Shaping an Antibody Against a Helical Protein

An arginine projects from the middle of a largely helical site on the target, known as Coil containing protein. Arginine offers a binder both a charged tip to pair with and a long stem to pack against. Here an antibody Fv approaches it with loops from both chains.

The target sequence is MKLNDILNKDDRALFGVCSRVYGADFAAIKKEALQAAADAARSAPEVKKVNLARRAINIVLIEALKRRGVNSWRECLEK

The starting antibody is VH: QVQLQQSGAEVKKPGSSVKVSCKASGGSFRNSVISWVRQAPGQGLEWMGGIDPYFDFDNYAQKFQGRVTITADESTSTAYMELSSLRSEDTAVYYCAQSMFGRLGLEYWGKGTLVTVSS VL: SYVLTQPPSASGTPGQRVAISCSGSNSNSKYLSLHWYQQLPGAAPKLLIYSDNKRASGVPDRFSGSNSGTSASLAISRLQSEDEADYYCAATHLIALYMVFGGGTKVTVL

Predicted complex (target, then binder):
């Protein structure tokens, strides 16, 4: 399962914001997000694996943004 | 800000099913998680399951796995909980509750729906 | 699998401090958070504390939460008669969409 095959436009925008906020430190955040997605996919029923993997990635990135003081990103993604 | 309106009380026979609705107004239904929590008379709170409409992902407590189905309709901002194979032990108040921003702290609660299971 | 244990009851007199413990069994996930709910007689539960120690909107500062990793605590300082209620801790896993409640603690104001 390739990362770009399961992410939508909003997911990729979130990656971009998190990459800009973290700069050189983003590699660690990306690794954490990918590991959480892999763990989620392993634990979920087959029909839900993609949905939970996407959810895991989003939550890791949103929580990382909160640690740098960015608390409203999810509201921007609603649109 | 968010208000949760639940469907009315129900009286059911053992072996039947019940479907309780929870309509959200205010806030963003799509960016929330809806949980269902029940409380039998004189007993504590029991999480049954929840749904994240944005990711189309639902999960359930092991005790209810196979008997409960939680769904969401984004067009009406309504979540549903259906519990099948009802027994007298399922007599309880059923709450829907909503957390915002994926934190799962249940900030908004419905008033509850009494489901009575008797013969 | 995940179990939260609370004392069944606690009591105090007006003005005292009451603390309620909540202990869990074996989770150290950074995506696990602990919350506290108050349930007044005849009412739906109300969120008091989220993310271990943050007060929900409108909750007086005499309610405080803490979490040492293996045990969490809700403290009610300057106890008042309206604090007589049931209190529940709950743990949520943000990623798994999974929640469990403690058994609840009845607080009596003497």
């Amino acid at each position: 399962m390739k990362l770009n095959d399961i992410l939508n436009k909003d997911d990729r925008a979130l990656f971009g914001v998190c990459s800009r906020v973290y700069g050189a430190d983003f590699a660690a955040i990306k690794k954490e997000a990918l590991q959480a997605a892999a763990d989620a996919a392993r634990s979920a029923p087959e029909v839900k694996k993609v949905n939970l993997a996407r959810r895991a990635i989003n939550i890791v990135l949103i929580e990382a943004l909160k640690r740098r003081g960015v608390n409203s990103w999810r509201e921007c993604l609603e649109k | 800000q968010v208000q949760l309106q639940q469907s009315g009380a129900e009286v059911k026979k053992p072996g039947s099913s019940v479907k309780v609705s929870c309509k959200a107004s205010g806030g963003s239904f799509r960016n929330s998680v809806i949980s269902w929590v029940r409380q039998a008379p004189g007993q504590g709170l029991e999480w049954m399951g929840g749904i994240d409409p944005y990711f189309d992902f639902d999960n359930y407590a092991q005790k209810f796995q196979g008997r409960v189905t939680i769904t969401a309709d984004e067009s009406t901002s309504t979540a549903y909980m259906e519990l099948s194979s009802l027994r007298s032990e399922d007599t309880a108040v059923y709450y829907c509750a909503q957390s915002m921003f994926g934190r799962l702290g249940l900030e908004y609660w419905g008033k509850g729906t009494l489901v009575t299971v008797s013969s | 699998s995940y179990v939260l244990t609370q004392p069944p009851s606690a009591s105090g007199t007006p003005g005292q401090r009451v603390a309620i413990s909540c202990s869990g069994s074996n989770s150290n996930s950074k995506y696990l958070s602990l919350h506290w709910y108050q349930q007044l007689p005849g009412a739906a539960p109300k969120l008091l504390i989220y993310s271990d120690n943050k007060r929900a909107s409108g909750v007086p500062d005499r309610f405080s939460g803490s979490n040492s990793g293996t045990s969490a605590s809700l403290a009610i300082s300057r106890l008042q008669s309206e604090d007589e209620a049931d209190y529940y801790c709950a743990a949520t896993h943000l990623i798994a969409l999974y929640m469990v409640f403690g058994g609840g603690t009845k607080v009596t104001v003497l």

All structures and binding outcomes here are computational estimates, and none has been measured. The prefixes H: and L: mark the antibody's heavy and light chains, and unprefixed residues belong to the target. Numbering runs sequentially along each chain, without a standard antibody scheme.

The central arginine is Arg55. At the start, H:Asp52 in CDR-H2 forms a salt bridge with it, while CDR-L3 makes backbone hydrogen bonds to it. Each trial is compared with the parent, the best design so far.

The first trial is H:F57Y + L:L94Q + L:I95L. In CDR-H2, H:Phe57 rests on Lys48 and Leu52. In CDR-L3, L:Leu94 touches Ile59 and Glu63, and L:Ile95 touches Ala56 and Ile59. Predicted binding is weaker. L:Leu95 keeps the old contacts, but L:Gln94 loses Glu63 and H:Tyr57 trades Lys48 for Arg55. Lost packing may be responsible, though no single change can be blamed.

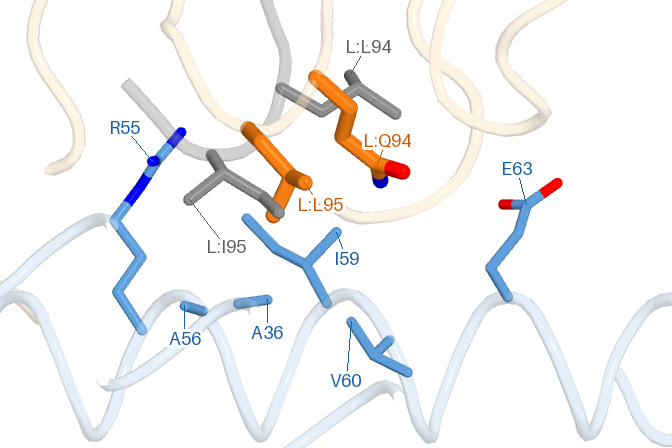
L:I95L and L:L94Q near Arg55, Ala56, Ile59 and Glu63, with old side chains gray, new ones orange and target residues blue. Each close-up shows one of several predicted models, with close polar atoms joined by dashes; the text counts only contacts that most of the models share.

Next, H:D56H replaces a CDR-H2 aspartate that makes a backbone hydrogen bond to Asn51. Predicted affinity is essentially unchanged, and the parent stays. Histidine preserves the bond, probably because a backbone interaction asks little of the side chain.

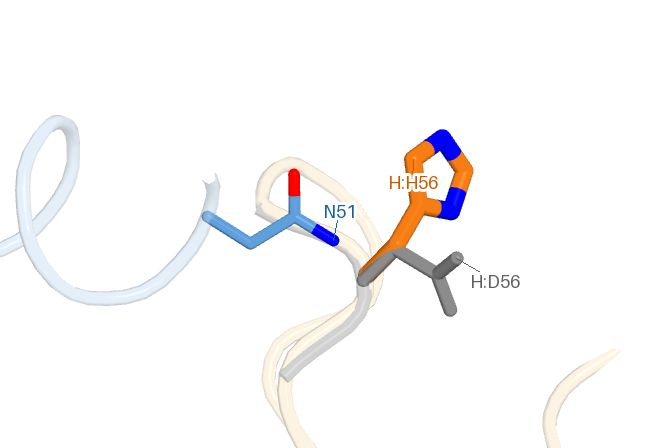
H:D56H beside Asn51.

H:F55G + H:F57I + L:L97D alters the residues around Arg55. H:Phe55 lies against Arg54, Arg55 and Asn58, with a backbone hydrogen bond to Asn51. H:Phe57 covers Lys48 and Leu52, and L:Leu97 leans on Arg55. The combination is expected to hurt badly, and no reliable complex emerges. Removing two aromatic rings and a leucine plausibly strips away too much nonpolar surface.

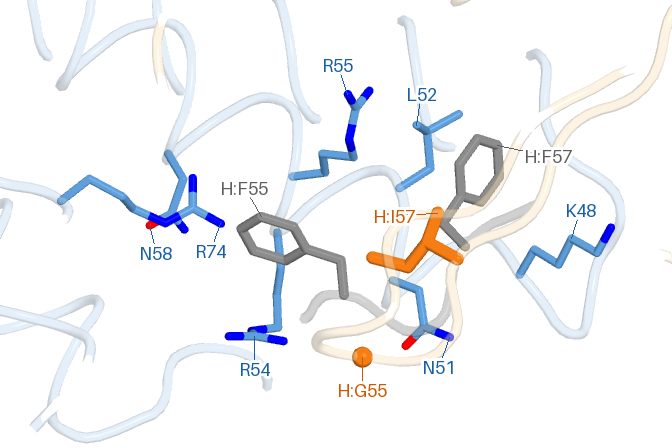
H:F55G and H:F57I laid onto the parent's pose, near Lys48, Leu52, Arg54 and Arg55.

H:V33L + H:Y54F changes peripheral residues. H:Val33 in CDR-H1 grazes Arg55, and H:Tyr54 in CDR-H2 brushes Asn8, Asp10, Arg54 and Arg74. Predicted affinity decreases sharply. Neither replacement engages the target firmly, and H:Phe55 and H:Asp56 lose their backbone bonds to Asn51. These lightly touching residues may help position CDR-H2.

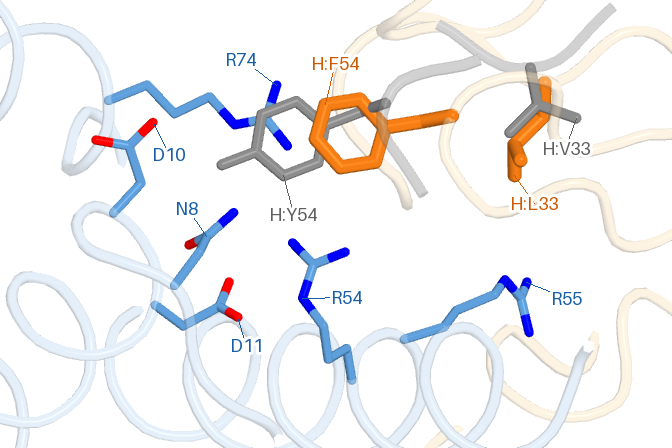
H:Y54F and H:V33L near Asp10, Arg54, Arg55 and Arg74.

H:F57Q exchanges the ring on Lys48 and Leu52 for a flexible amide. The change is expected to hurt. Glutamine still reaches Leu52 but releases Lys48, and the bond from H:Asp56 to Asn51 disappears. A broad aromatic face seems better suited to spanning the leucine and the lysine's hydrocarbon stem.

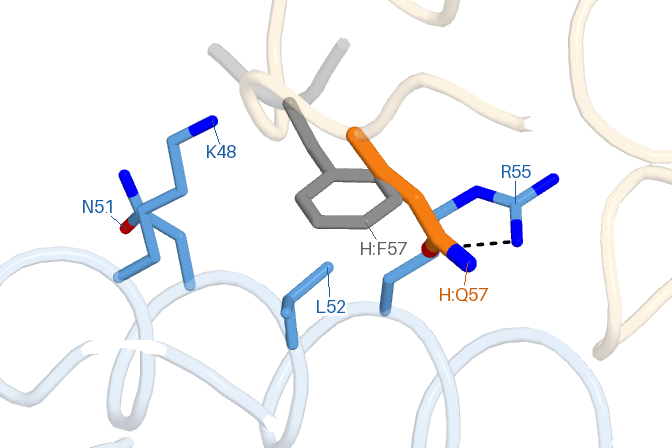
H:F57Q with Lys48, Asn51 and Leu52.

H:S28R + H:F55L pairs a CDR-H1 serine that has no lasting target contact with the phenylalanine on Arg54, Arg55 and Asn58. Predicted binding weakens. H:Arg28 finds no partner, and H:Leu55 keeps the packing but loses the bond to Asn51. New polar contacts to Asp11 and Glu63 elsewhere do not compensate. Leucine may seat the loop less well than a flat ring, although its effect is not isolated.

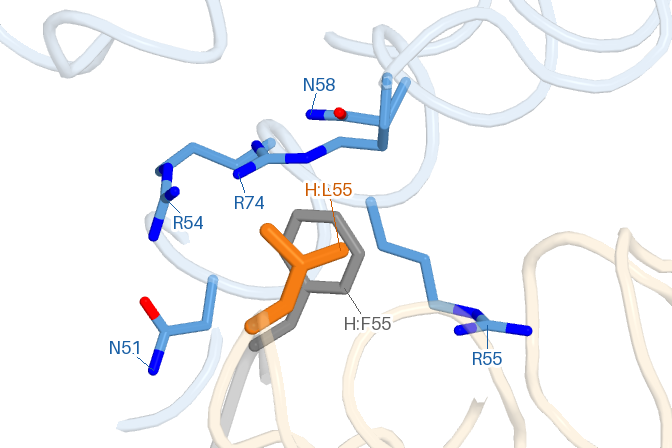
H:F55L among Asn51, Arg54, Arg55 and Asn58.

L:I95E puts a carboxylate in place of the isoleucine that touches Ala56 and Ile59 and bonds to Arg55 through the backbone. Predicted affinity decreases steeply, and the antibody's placement becomes uncertain. Despite the nearby arginine, this side chain faces nonpolar surface, where burying a charge is likely to be costly.

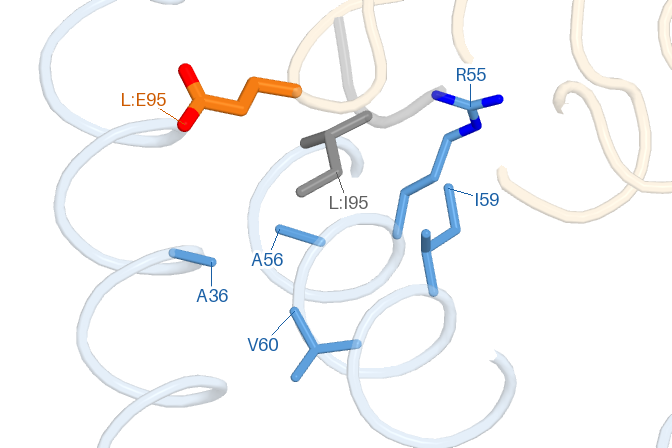
L:I95E laid onto the parent's pose, near Arg55, Ala56 and Ile59.

In H:N31E + L:L97Y, the outgoing CDR-H1 asparagine hydrogen bonds to Arg74 and the outgoing leucine packs against Arg55. The pair is expected to hurt. Both new residues merely skim those arginines, and the bond from H:Asp56 to Asn51 is lost. Glutamate forms no salt bridge with Arg74, a reminder that opposite charges also need suitable geometry.

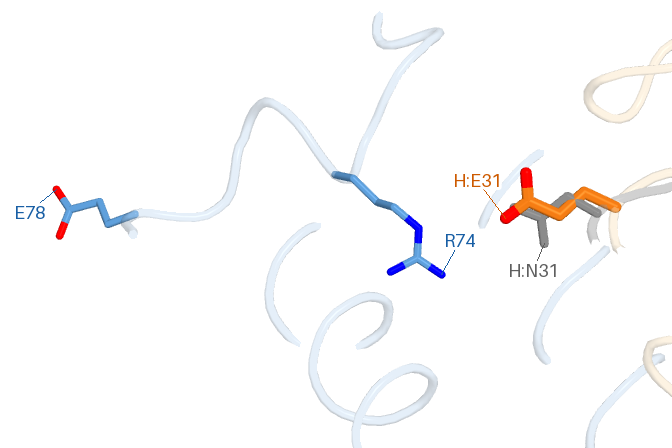
H:N31E near Arg74 and Glu78.

H:D58Y + L:L94W + L:I95Y introduces aromatic rings in both chains. H:Asp58 in CDR-H2 forms a salt bridge with Lys48, while L:Leu94 and L:Ile95 flank Ile59. Predicted binding is much weaker, with no dependable arrangement of the complex. The missing salt bridge or crowding between adjacent large rings could explain this, but the trial cannot distinguish them.

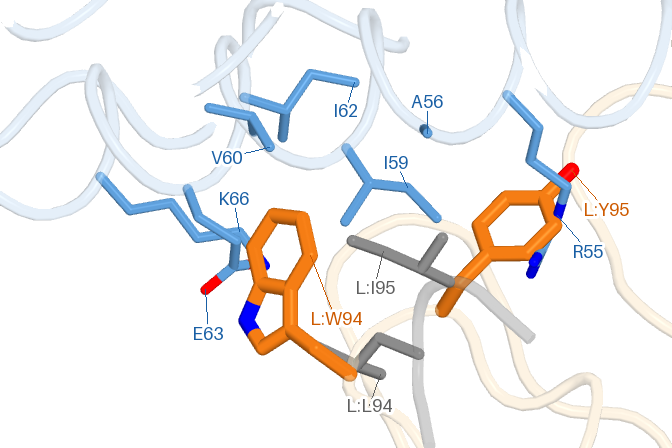
L:I95Y and L:L94W laid onto the parent's pose, near Ala56, Ile59 and Glu63.

H:N31L + L:I95W replaces the asparagine bonded to Arg74 and the isoleucine on Ala56 and Ile59. Predicted affinity increases, and this design becomes the parent. H:Leu31 packs against Arg74. L:Trp95 retains the old contacts and extends to Ala36, Asp39, Ala40 and Leu52. Meanwhile, CDR-L1 gives up its polar contacts with Glu32, and L:Tyr31 bonds to Asp39 instead. Small alanines plausibly leave room for the broad indole ring, though the credit belongs to the pair of changes.

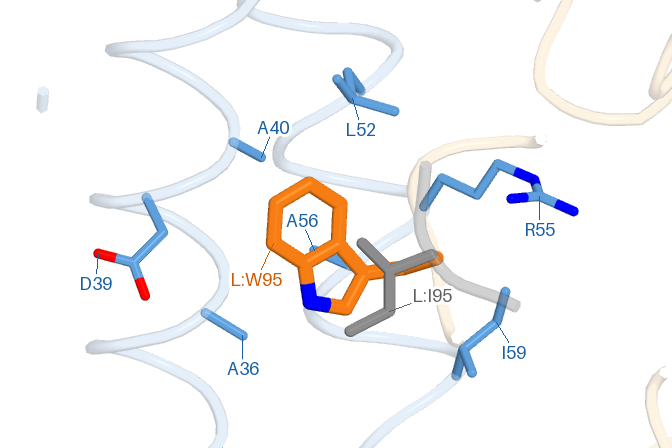
L:I95W among Ala36, Asp39, Ala40, Leu52, Ala56 and Ile59.

L:L94F enlarges the neighboring leucine, which rests on Ile59 and Glu63. This is expected to hurt. The ring keeps Ile59 but exchanges Glu63 for Val60, and across the interface H:Phe55 and H:Asp56 lose their bonds to Asn51. The rigid side chain may shift the whole antibody slightly.

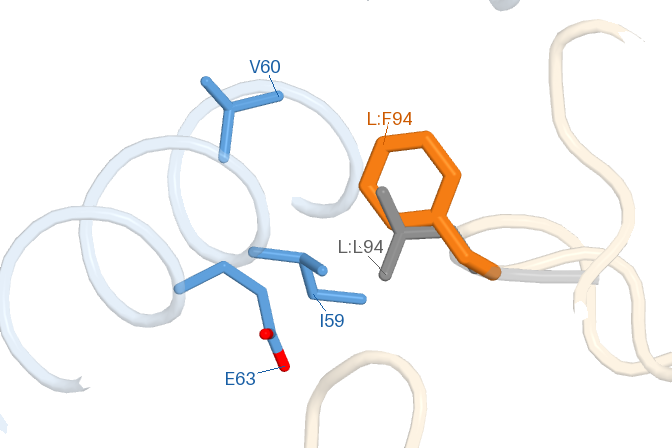
L:L94F beside Ile59, Val60 and Glu63.

H:F55K + H:G102R adds positive charge. It replaces the ring against Arg54, Arg55 and Asn58, along with a CDR-H3 glycine that makes a backbone hydrogen bond to Lys66. Predicted binding is far weaker, and the model settles on no convincing complex. Both new charges would sit near basic target residues, so repulsion may compound the loss of the ring.

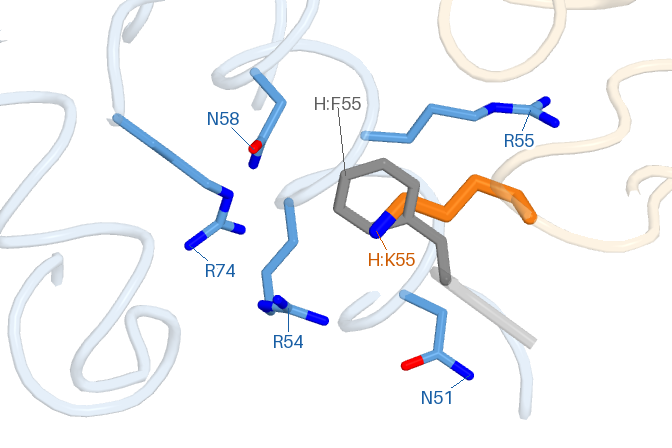
H:F55K near Arg54, Arg55 and Asn58.

H:F55T + L:L97F changes the same phenylalanine and the CDR-L3 leucine, which in this parent only grazes Arg55. A large decrease in affinity is predicted, again without a trustworthy binding geometry. Threonine is probably too short to cover the arginine stems, although the added bulk of L:Phe97 may also interfere.

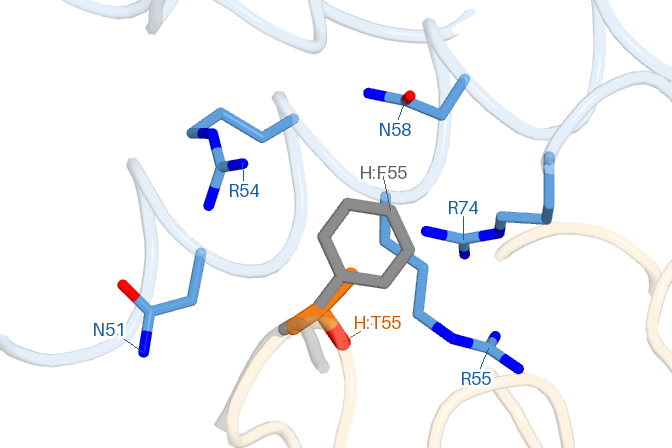
H:F55T laid onto the parent's pose, near Arg54, Arg55 and Asn58.

H:L31H substitutes a polar ring for the leucine lying against Arg74. Predicted binding stays about the same, so leucine is retained. Histidine makes only glancing contact with Arg74 and Glu78, suggesting that packing at this edge contributes little.

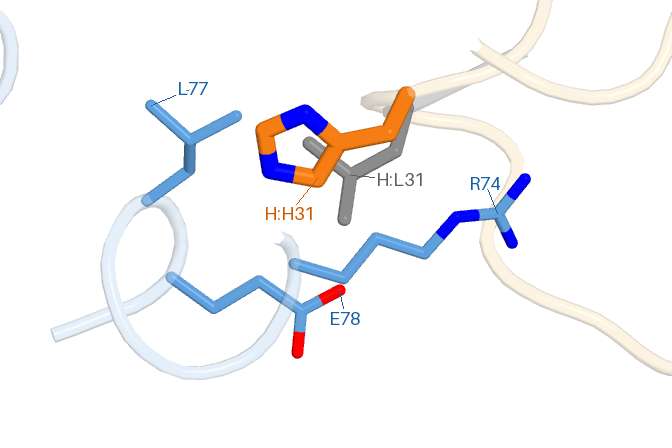
H:L31H near Arg74, Leu77 and Glu78.

L:Y31M replaces the CDR-L1 tyrosine that packs on Ala36 and hydrogen bonds to Asp39. The change is expected to hurt severely, leaving the binding mode unresolved. Methionine lacks both the hydroxyl and the rigid ring, and the ring may help organize this side of the interface.

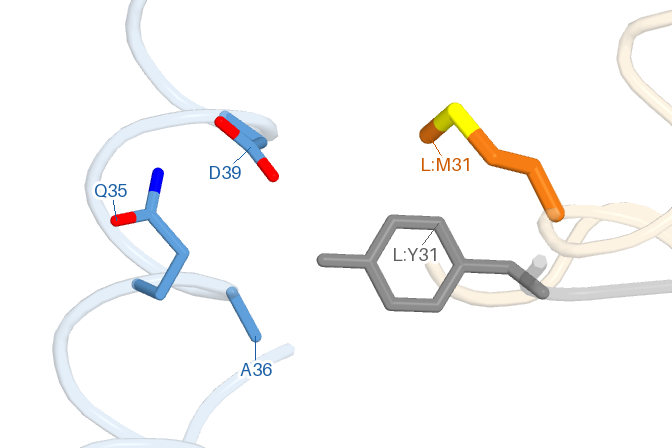
L:Y31M near Gln35, Ala36 and Asp39.

H:F57Y, now on its own, adds a hydroxyl to the ring covering Lys48 and Leu52. Predicted binding is stronger, and the variant becomes the parent. Tyrosine keeps both contacts and adds Asn51, perhaps fitting this partly polar surface more fully. L:Tyr31 loses its bond to Asp39, so that bond appears dispensable. The same change was part of the weaker design in the first trial, which shows how companion changes or a different parent can mask a useful one.

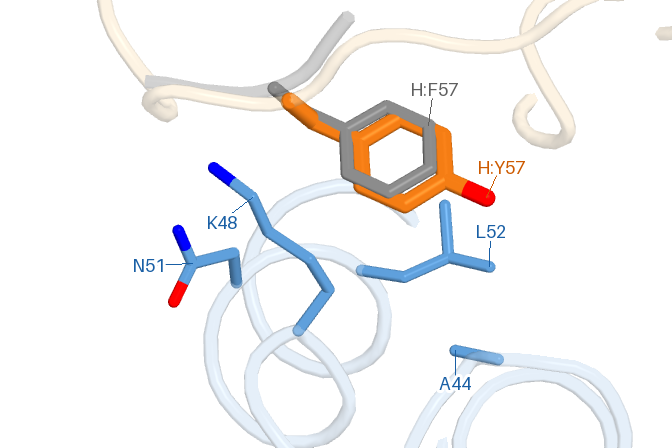
H:F57Y with Lys48, Asn51 and Leu52.

H:P53I + H:D58E + H:G102Y alters a CDR-H2 proline with no stable target contact, the aspartate paired with Lys48, and the glycine bonded to Lys66. The combination is expected to help and is carried forward. H:Ile53 stays off the target, and H:Glu58 preserves the salt bridge. H:Tyr102 keeps the backbone bond while packing against Ile62, Trp73 and Leu77, and H:Tyr54 also reaches Leu77. Covering this hydrophobic patch is an attractive explanation, but the changes are not tested separately.

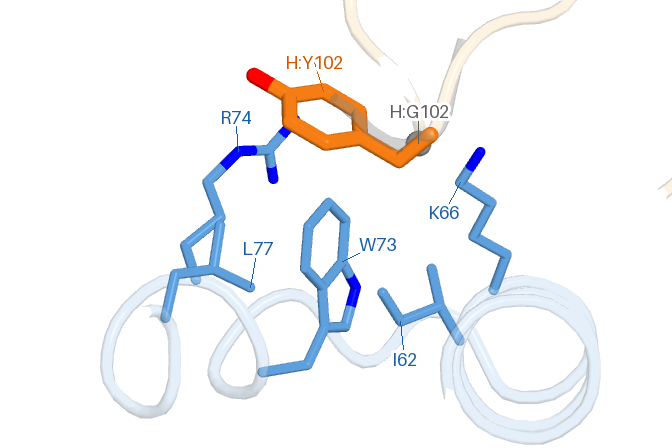
H:G102Y among Ile62, Lys66, Trp73 and Leu77.

H:E58R reverses the charge of the glutamate paired with Lys48. Predicted affinity decreases greatly, and no credible complex is obtained. An attraction has probably become a repulsion, so the parent is kept.

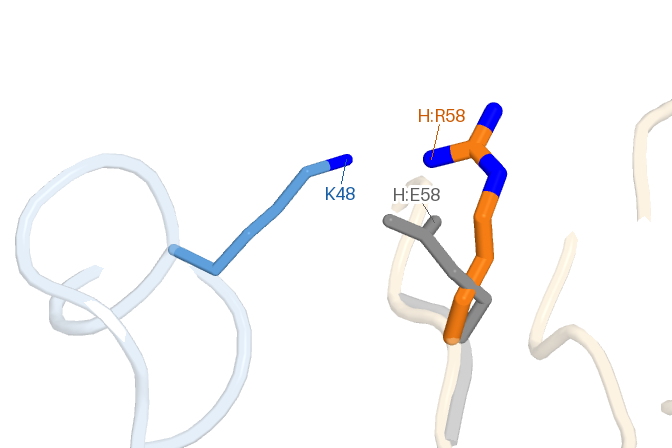
H:E58R laid onto the parent's pose, beside Lys48.

The best design overall carries H:N31L + H:P53I + H:F57Y + H:D58E + H:G102Y + L:I95W. Its interface is modelled with confidence, and its predicted binding is much stronger than that of the starting antibody.

Its sequence is VH: QVQLQQSGAEVKKPGSSVKVSCKASGGSFRLSVISWVRQAPGQGLEWMGGIDIYFDYENYAQKFQGRVTITADESTSTAYMELSSLRSEDTAVYYCAQSMFYRLGLEYWGKGTLVTVSS VL: SYVLTQPPSASGTPGQRVAISCSGSNSNSKYLSLHWYQQLPGAAPKLLIYSDNKRASGVPDRFSGSNSGTSASLAISRLQSEDEADYYCAATHLWALYMVFGGGTKVTVL

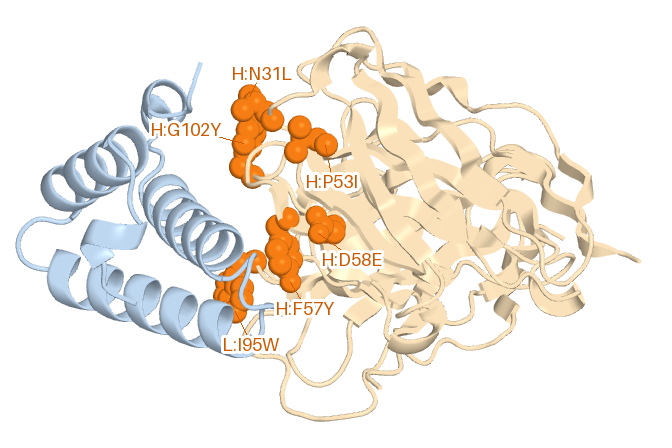
The final complex, with the target pale blue, the antibody pale orange and side chains that differ from the start as orange spheres.

For this target, the predictions favor a binder that pairs with the basic residues and also covers their stems. H:Asp52 meets Arg55, and an acidic residue at H:58 meets Lys48. H:Phe55 lies across Arg54, Arg55 and Asn58, and every design that replaces it is predicted to bind less well, although each carries other changes. H:57 favors an aromatic ring over Lys48 and Leu52, preferably tyrosine.

On either side, the favored design covers nonpolar surface with large rings: L:Trp95 between Ala36, Ala40, Leu52, Ala56 and Ile59, and H:Tyr102, beside H:Phe101, on the patch formed by Ile62, Trp73 and Leu77. Leucine suits L:94, and tyrosine is worth keeping at L:31. H:31 and H:56 are more forgiving, each accepting histidine.

The predictions argue against positive charge facing Lys48, a carboxylate at L:95 and extra bulk at L:94. They also favor leaving H:Val33 and H:Tyr54 in place and preserving the backbone bonds from CDR-H2 to Asn51, whose loss repeatedly accompanies weaker predicted binding.